# Designing a minibinder against a bacterial Clp R domain-containing protein

The target is a Clp R domain-containing protein from bacteria.

Target sequence: MFERFTDHARRVMATANKQAQELGHYRIGTEHVFLGLLKQDAGTGWKILKDRGVDIDKMLGEIEQFLKLKAKPEPAADSRIPGTPSAVKVVQYALEEARALKHNHIGTEHLLLGLLRETDGVAAQALANMGIKLEEVRESLS

Starting binder, the first template: EEEEDEELIEFLEEVREFLKETREDPEEDIEFLEDMFEFLYEVVKNPKDKLELEKIFFETVKELLE

Co-folded model of the target and the binder:
């Protein structure tokens, strides 16, 4: 699953899918992808957040609380859950960033850039509150 | 609205070009293509655009298997 993602990026997306499934959500939203990123304790994207002073535990708690408010009584039946329009855009932006950098695989750094570029999804508000700027992250990867 | 579907078609075309440019294992690349297709297919609203996505998908599979 997600074979052109790095190992860490695959774990982000697998975590996102598992959380959506367990909570009875029928679509993977930007909040599930962001949750997956925050739950990794490795990978370039996670390290960028840590190095820039993001309180990972606090942010994780906030996203988890939001997701549990939306929980449904029964898990989703599907093993592969499709994305919301905003989550699809996150992955699209991540691919664009990887191609621009001439990378053959999509890493957690590209998913982070995608999350920062996408402004309509649920994660956008949390990302804006972090004070992390898209341009600064993009430059650090060039 | 209908312009959003056009962007999703362009996204799958970008996946097609990415796989053509970076070719690795055909079987793994096809699995990635399937995952991308499944991730975005339900977002596309217009039936004609769904047919275009299907066309791109099968053309890409053929290209990866050549």
């Amino acid at each position: 699953m997600f074979e052109r993602f790095t190992d860490h990026a695959r774990r982000v997306m697998a975590t996102a899918n598992k959380q959506a499934q367990e909570l009875g959500h029928y679509r993977i939203g930007t909040e599930h992808v962001f949750l997956g990123l925050l739950k990794q304790d490795a990978g370039t994207g996670w390290k960028i957040l840590k190095d820039r002073g993001v309180d990972i535990d606090k942010m994780l708690g906030e996203i988890e609380q939001f997701l549990k408010l939306k929980a449904k009584p029964e898990p989703a039946a599907d093993s592969r859950i499709p994305g919301t329009p905003s989550a699809v855009k996150v992955v699209q932006y991540a691919l664009e960033e990887a191609r621009a950098l001439k990378h053959n695989h999509i890493g957690t750094e590209h998913l982070l850039l995608g999350l920062l570029r996408e402004t309509d999804g649920v994660a956008a508000q949390a990302l804006a509150n972090m004070g992390i700027k898209l341009e600064e992250v993009r430059e650090s990867l060039s | 609205e209908e312009e959003e579907d056009e962007e999703l078609i362009e996204f799958l075309e970008e996946v097609r070009e990415f796989l053509k440019e970076t070719r690795e294992d055909p079987e793994e690349d096809i699995e990635f293509l399937e995952d991308m297709f499944e991730f975005l297919y339900e977002v596309v609203k217009n039936p004609k655009d769904k047919l275009e996505l299907e066309k791109i998908f099968f053309e890409t599979v053929k290209e990866l298997l050549e």

All structures and mutation effects described here come from computation, not from experiment.

## Along the first and second helices

What happens when the binder's first helix takes Glu14 to Lys and Glu21 to Asp?

Prediction: Predicted affinity rises sharply, and this variant becomes the template. Glu14 pairs with target Arg99 but lies near the like-charged Glu96, whereas Lys14 rests against target Gln92. Asp21 keeps the salt bridge that Glu21 makes to Arg99. Relief of charge repulsion is a plausible cause, though the mutations are not tested separately.

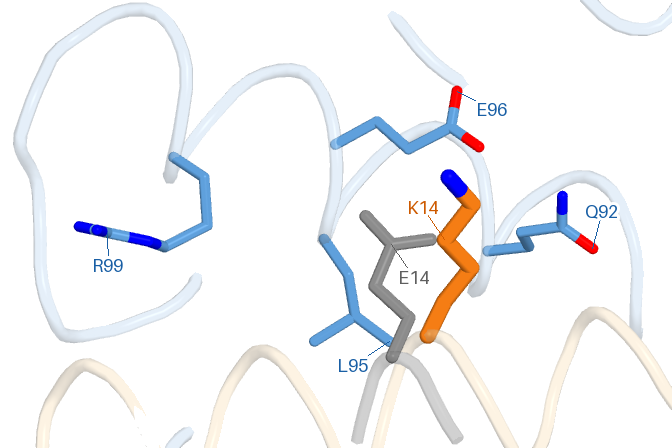
Glu14 to Lys, with the old side chain gray, the new one orange, and target Gln92, Leu95, Glu96 and Arg99 blue. Only one of the repeated predictions is pictured each time, with dashes for its possible hydrogen bonds; a bond that most other predictions lack is treated as absent in the text.

How does the binder respond to Met36 to Leu and Leu40 to Ala in the second helix, with Asp49 to Asn in the third?

Prediction: It is predicted to bind far more weakly, so the template stays. In the template, Met36 touches target Phe2 and Leu40 touches target Val88, while Asp49 has no lasting partner. The variant cannot be placed reliably on the target, perhaps because two hydrophobic contacts change at once.

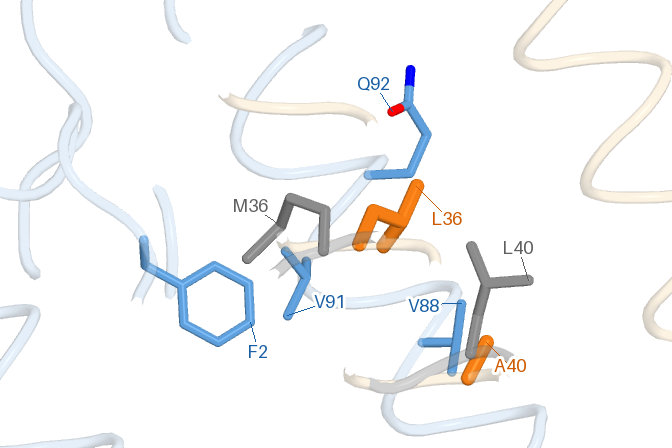
Met36 to Leu and Leu40 to Ala, with target Phe2, Val88, Val91 and Gln92.

What follows from Phe11 to Tyr in the first helix, together with Leu40 to Met?

Prediction: Computed binding goes down steeply, and neither mutation is kept. No dependable complex emerges. Phe11 normally lies against target Val88, Val91 and Gln92, a largely nonpolar spot where an added hydroxyl may be costly to bury, although Met40 could share the blame.

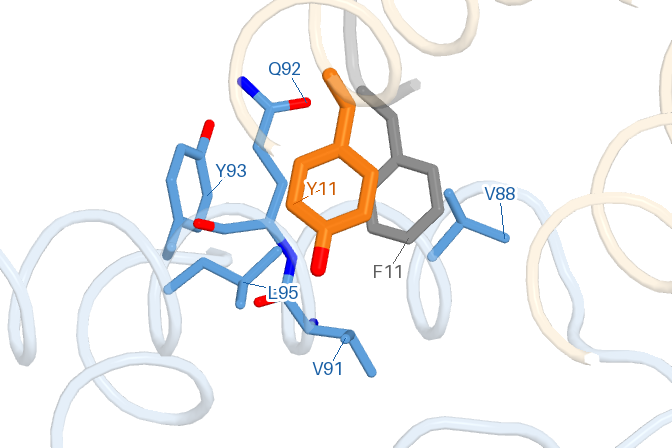
Phe11 to Tyr laid onto the template's pose, with target Val88, Val91, Gln92, Tyr93 and Leu95.

What is the effect of Glu7 to Gln in the first helix and Glu38 to Gly in the second?

Prediction: The predicted effect is strongly negative, and the template stands. Glu7 only grazes target Lys89 and Gln92, but Glu38 forms a salt bridge with target Arg80. Glycine removes that charge and tends to loosen helices, which may explain why the variant's position becomes uncertain.

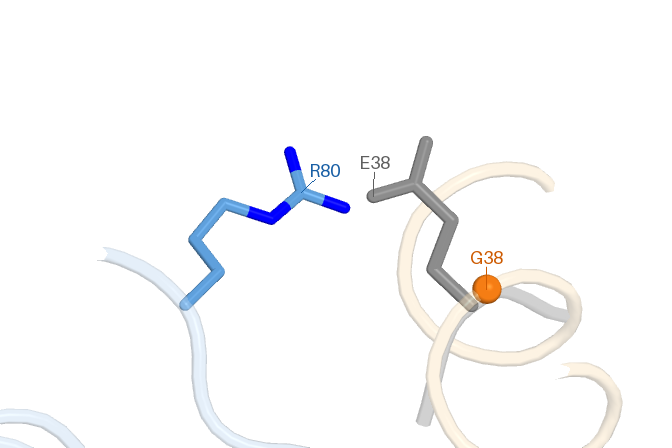
Glu38 to Gly on the template's pose, beside target Arg80.

What does Glu34 to Arg, in the second helix, do alone?

Prediction: Predicted affinity falls, so Glu34 stays. Neither side chain holds a steady contact with the target. Elsewhere, binder Glu42 gains contact with target Pro82 and binder Lys14 leaves target Gln92, but these shifts do not clearly explain the result.

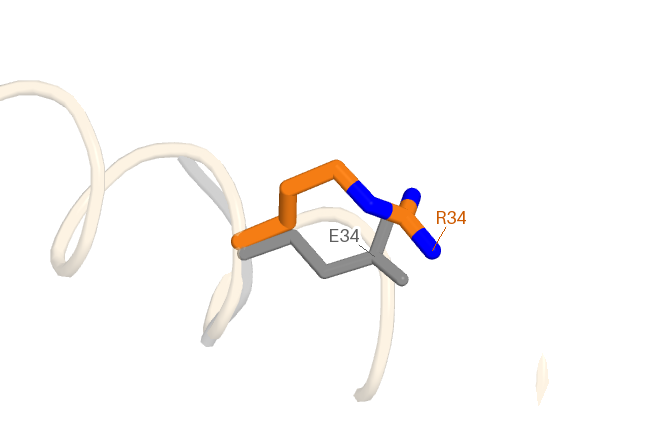
Glu34 to Arg, with no target residue near enough to draw.

How do Glu10 to Asn and Leu19 to Phe, both in the first helix, fare?

Prediction: The variant is predicted to bind much more weakly and is set aside. Glu10 sits near the like charge of target Glu96, and Leu19 leans on target Arg4. A bulkier ring might crowd Arg4, but without a trustworthy model of the complex this remains a guess.

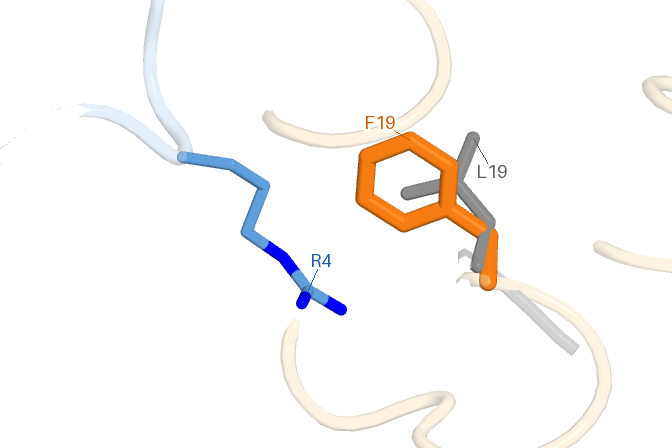
Leu19 to Phe overlaid on the template's pose, next to target Arg4.

## Around target Pro82, Pro85 and Lys89

What comes of Glu31 to Ser, Leu40 to Ala and Val43 to Phe, all in the second helix?

Prediction: Computed binding goes up, and all three enter the template. Ser31 replaces a like-charge encounter with target Glu3 by a hydrogen bond, and Ala40 still touches target Val88. Where Val43 meets only target Pro85, Phe43 also covers Arg27, Gly83 and Thr84. Both reduced repulsion and broader packing could contribute.

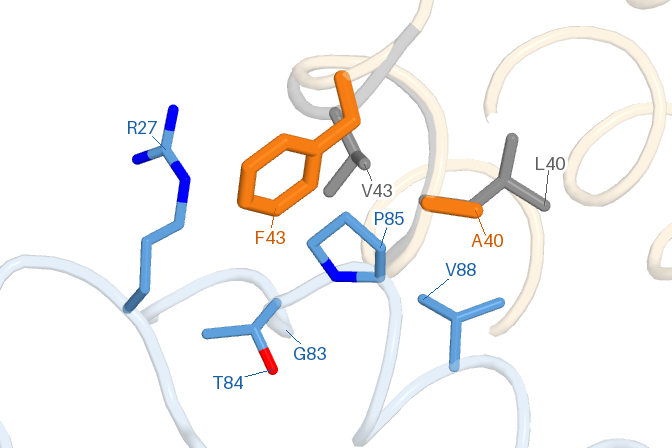
Val43 to Phe and Leu40 to Ala, with target Arg27, Gly83, Thr84, Pro85 and Val88.

What if Glu7 to Leu accompanies Glu10 to Asn?

Prediction: Predicted affinity is about unchanged, and the template is retained. Leu7 settles against target Val88 and Lys89. Asn10 trades packing on target Gln92 for a hydrogen bond to it and removes the like charge near Glu96. These favorable-looking contacts bring no net gain. Since Asn10 is tolerated here, Phe19 seems the likelier culprit in the earlier pairing.

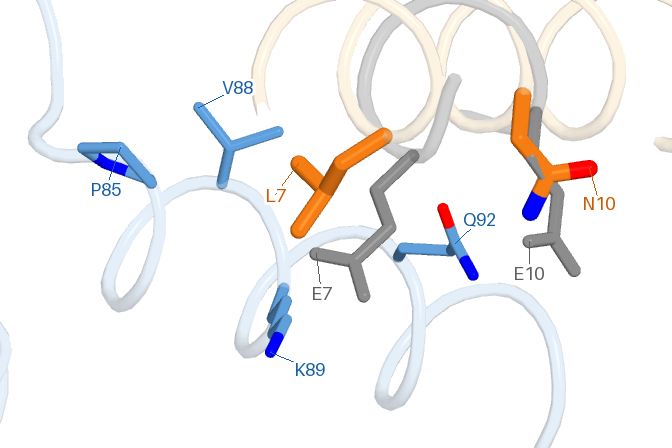
Glu7 to Leu and Glu10 to Asn, with target Pro85, Val88, Lys89 and Gln92.

How does Glu24 to Lys, in the loop after the first helix, combine with Ala40 to Met and Phe43 to Leu?

Prediction: The predicted effect is negative, and none is adopted. Lys24 still touches target Arg4 but lacks the glutamate's salt bridge to it and hydrogen bond to His105. Leu43 reaches only target Pro85, while Met40 keeps the Val88 contact. The losses at either 24 or 43 could account for the decline.

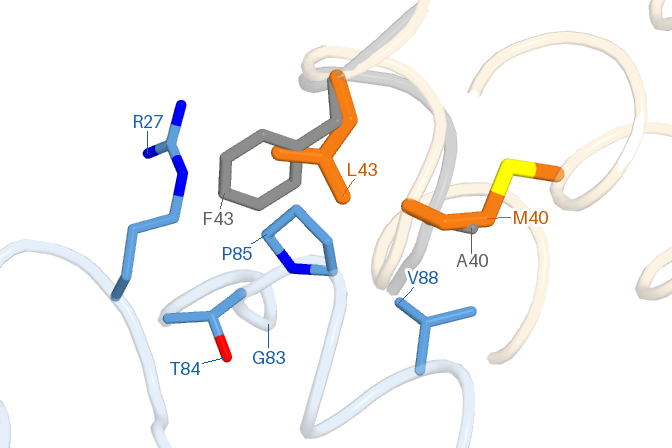
Phe43 to Leu and Ala40 to Met, with target Arg27, Gly83, Thr84, Pro85 and Val88.

What does Glu42 to Pro do in the second helix?

Prediction: This variant is predicted to bind more tightly and becomes the template. Both side chains rest on target Pro82, and binder Phe32 gains a backbone hydrogen bond to target Glu3. The gain belongs to this mutation, but the local contacts do not explain it; proline may steady a useful backbone shape.

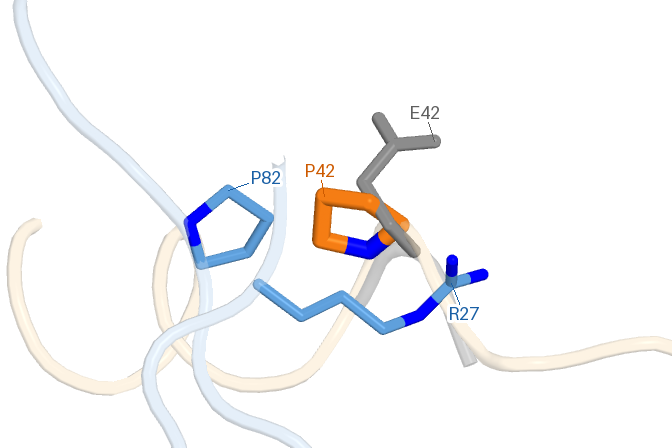
Glu42 to Pro, with target Arg27 and Pro82.

## The first helix and the loop beside target Arg4

What results from Glu4 to Asp and Phe18 to Met in the first helix, plus Arg23 to Asp in the loop?

Prediction: Predicted affinity falls a long way, and the template stays. The variant has no reliable bound arrangement. In the template, Glu4 touches target Pro85 and Arg23 just brushes target Arg4, whereas Phe18 nestles among target Arg4, Leu95, Arg99, Asn104 and Ile106. Losing that ring is the leading suspect.

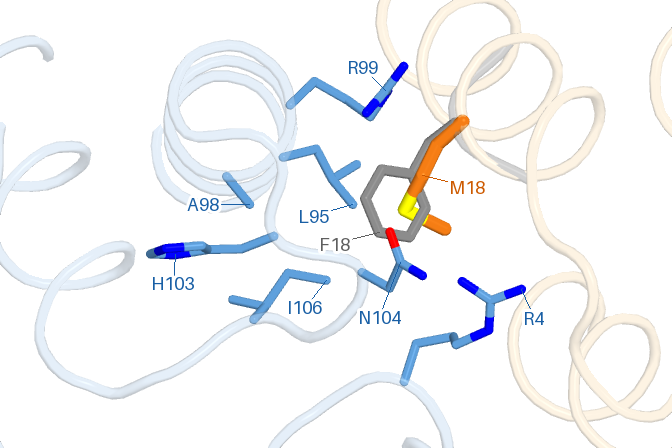
Phe18 to Met on the template's pose, among target residues including Arg4, Leu95, Arg99, Asn104 and Ile106.

And what if Phe18 to Met comes with Glu7 to Asp?

Prediction: Computed binding again goes down heavily, and the variant is dropped. Asp7 gains a salt bridge to target Lys89, but Met18 holds only target Arg4 and Leu95, losing Arg99, Asn104 and Ile106. A slim, flexible chain probably cannot fill the space that suits an aromatic ring.

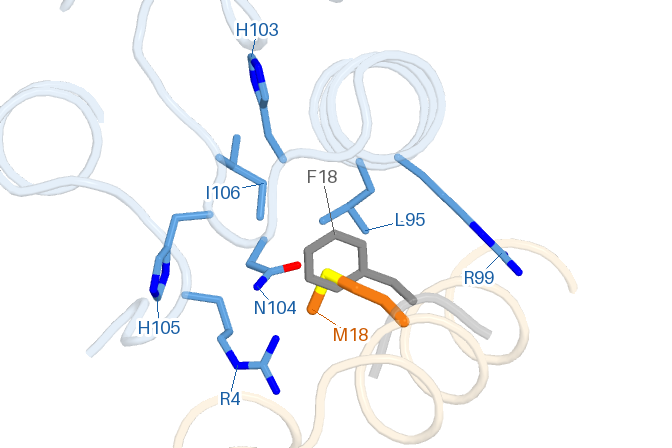
Phe18 to Met, with target Arg4, Leu95, Arg99 and His103 through Ile106.

How does the pair Glu4 to Asp and Glu7 to Ile perform?

Prediction: The predicted effect is positive, and both carry forward. Asp4 preserves the contact with target Pro85. Ile7 lies against target Pro85 and Lys89, where Glu7 hardly engages the surface. This packing may help, but Leu7 brought no gain in its own pairing, so hydrophobicity alone is a doubtful explanation.

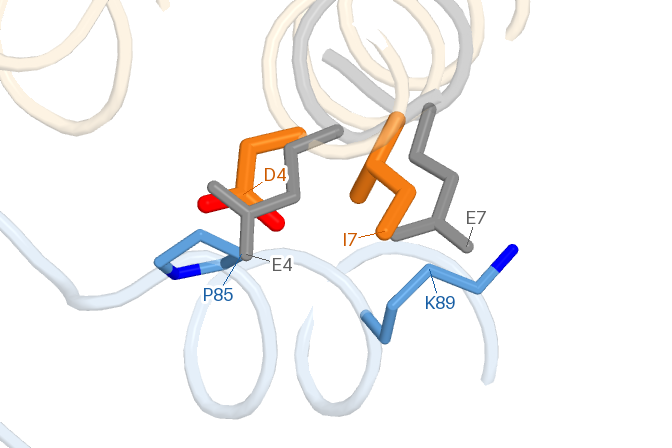
Glu7 to Ile and Glu4 to Asp, with target Pro85 and Lys89.

What happens with Thr22 to Asn in the loop and Met36 to Leu?

Prediction: Predicted affinity falls, leaving the template as it is. Asn22 keeps the backbone hydrogen bond to target Arg4 and the contact with Asn104, but loses threonine's additional bond to Arg4. Leu36, like methionine, touches target Phe2. Binder Phe32 loses its bond to target Glu3, and Phe18 slips off target Arg99. Either mutation could be responsible.

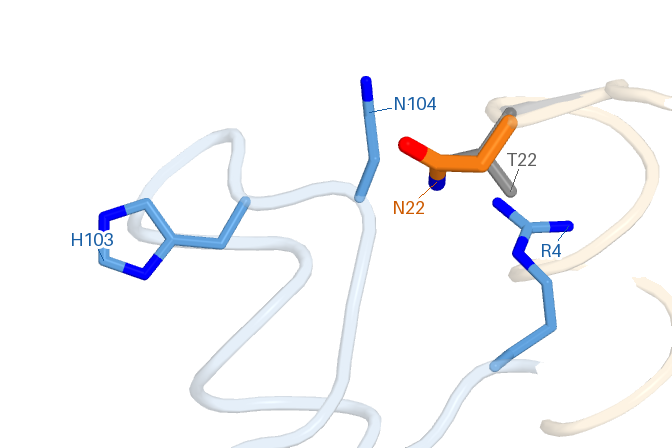
Thr22 to Asn, with target Arg4, His103 and Asn104.

What about Thr22 to Asn with Glu1 to Ser at the binder's tip and Leu8 to Ala in the first helix?

Prediction: Computed binding goes up, making this the template. Ser1, like Glu1, has no stable partner, Ala8 gives up leucine's contact with target Val88, and Asn22 behaves as before. Elsewhere, binder Lys14 gains a salt bridge to target Glu96 and Ala40 gains packing on Val88, while Phe43 loses target Arg27 and Pro82. A small resettling may underlie the gain, and the result casts suspicion on Leu36 in the previous variant.

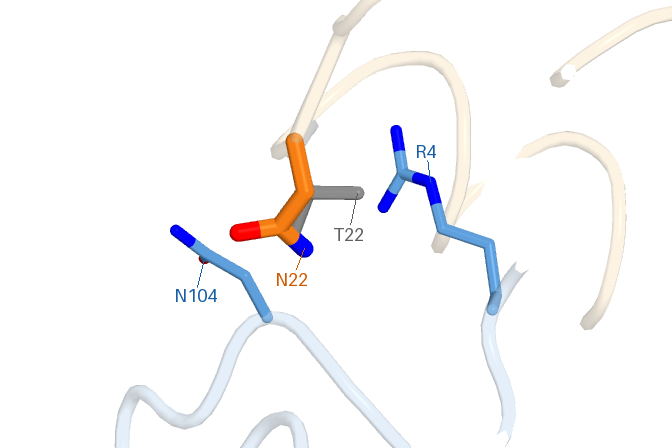
Thr22 to Asn, with target Arg4 and Asn104.

## The second helix, from target Arg4 to Gly83

What is the outcome of Asp4 to Ser, with Asp29 to Leu and Phe43 to Ile in the second helix?

Prediction: The variant is predicted to bind more weakly and is not kept. Ser4 only skims target Pro85, and Leu29 forfeits the aspartate's salt bridge to target Arg4. Ile43 retains target Pro85 and Val88 but not Thr84. Each mutation gives something up, so the cost may be shared.

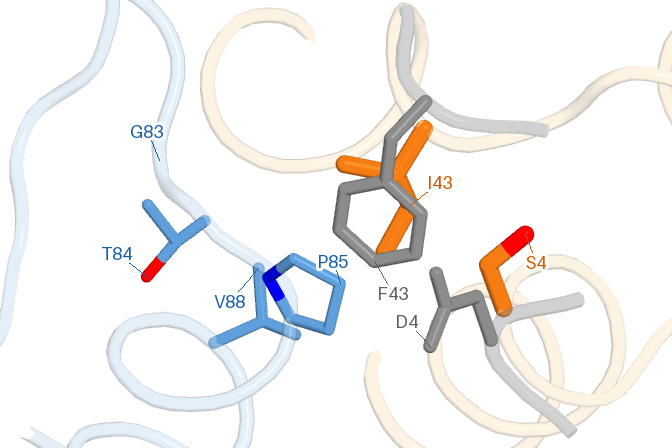
Phe43 to Ile and Asp4 to Ser, with target Gly83, Thr84, Pro85 and Val88.

How does Glu10 to Lys fare alongside Phe32 to Tyr and Phe39 to Val in the second helix?

Prediction: Predicted affinity falls drastically, and the template holds. No convincing placement is found. In the template, Glu10 bonds to target Gln92, and Phe32 lies on target Phe2, Arg4 and Phe5. Phe39 fits among target Met13, Ile28, Pro82, Gly83, Ala87 and Val88. Valine would probably underfill that pocket, though the other mutations may matter too.

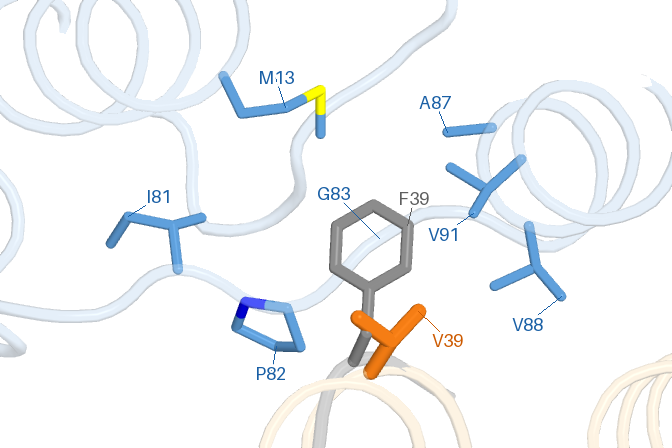
Phe39 to Val on the template's pose, among target residues including Met13, Pro82, Gly83, Ala87 and Val88.

What do Ile7 to Lys and Phe43 to Asn do together?

Prediction: Computed binding stays about level, and the template is unchanged. Lys7 touches target Pro85 and Lys89 just as isoleucine does. Asn43 keeps Pro85 and exchanges the ring's other packing for hydrogen bonds to target Arg27 and the Gly83 backbone, which may compensate.

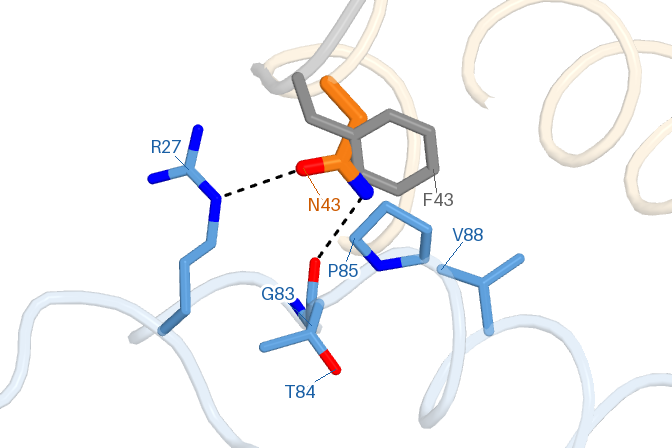
Phe43 to Asn, with target Arg27, Gly83, Thr84, Pro85 and Val88.

What if Phe43 to Asn is paired with Val61 to Ala in the third helix?

Prediction: The predicted effect is roughly neutral, so neither is adopted. Position 61 has no persistent target contact with either side chain, and Asn43 makes the same bonds to target Arg27 and Gly83. This supports the idea that polar contacts can stand in for the ring here.

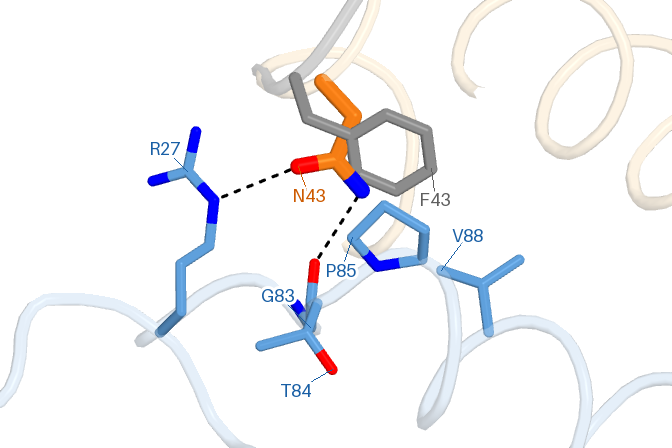
Phe43 to Asn, beside target Arg27, Gly83 through Pro85, and Val88.

## The whole interface

The best design is the template produced by Glu1 to Ser, Leu8 to Ala and Thr22 to Asn. It also carries Asp4, Ile7, Lys14, Asp21, Ser31, Ala40, Pro42 and Phe43. Its interface is modelled with confidence, and it is predicted to bind far more tightly than the starting binder.

Final binder sequence: SEEDDEIAIEFLEKVREFLKDNREDPEEDISFLEDMFEFAYPFVKNPKDKLELEKIFFETVKELLE

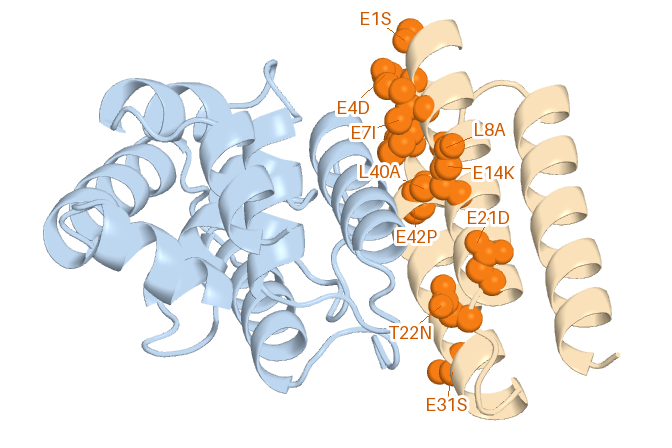
The final complex, with the target pale blue, the binder pale orange, and side chains that differ from the start as orange spheres.

The predictions favor an aromatic core on the binder: Phe11 against target Val88 and Val91, Phe18 between Arg4 and Leu95, Phe32 on Phe2 and Phe5, and Phe39 in the pocket by Met13 and Ile28. Every variant that alters one of these rings fares far worse, though always with other mutations present. Met36, beside target Phe2, also appears preferable to leucine.

Around this core, they favor complementary charge. Binder Glu24 and Asp29 face target Arg4, Asp35 and Glu38 face Arg80, and Glu17 and Asp21 face Arg99. Near the target's acids, the favored designs place Lys14 by Glu96 and a small polar Ser31 by Glu3.

Near target Pro82 and Pro85, they favor proline at binder position 42 and either a broad ring or a hydrogen-bonding asparagine at 43. Isoleucine or lysine serves at 7, and alanine suffices at 8 and 40. The predictions argue against shrinking or hydroxylating the core rings, removing acids that pair with target arginines, and assuming that a position without contacts, such as binder Glu34, is free to change.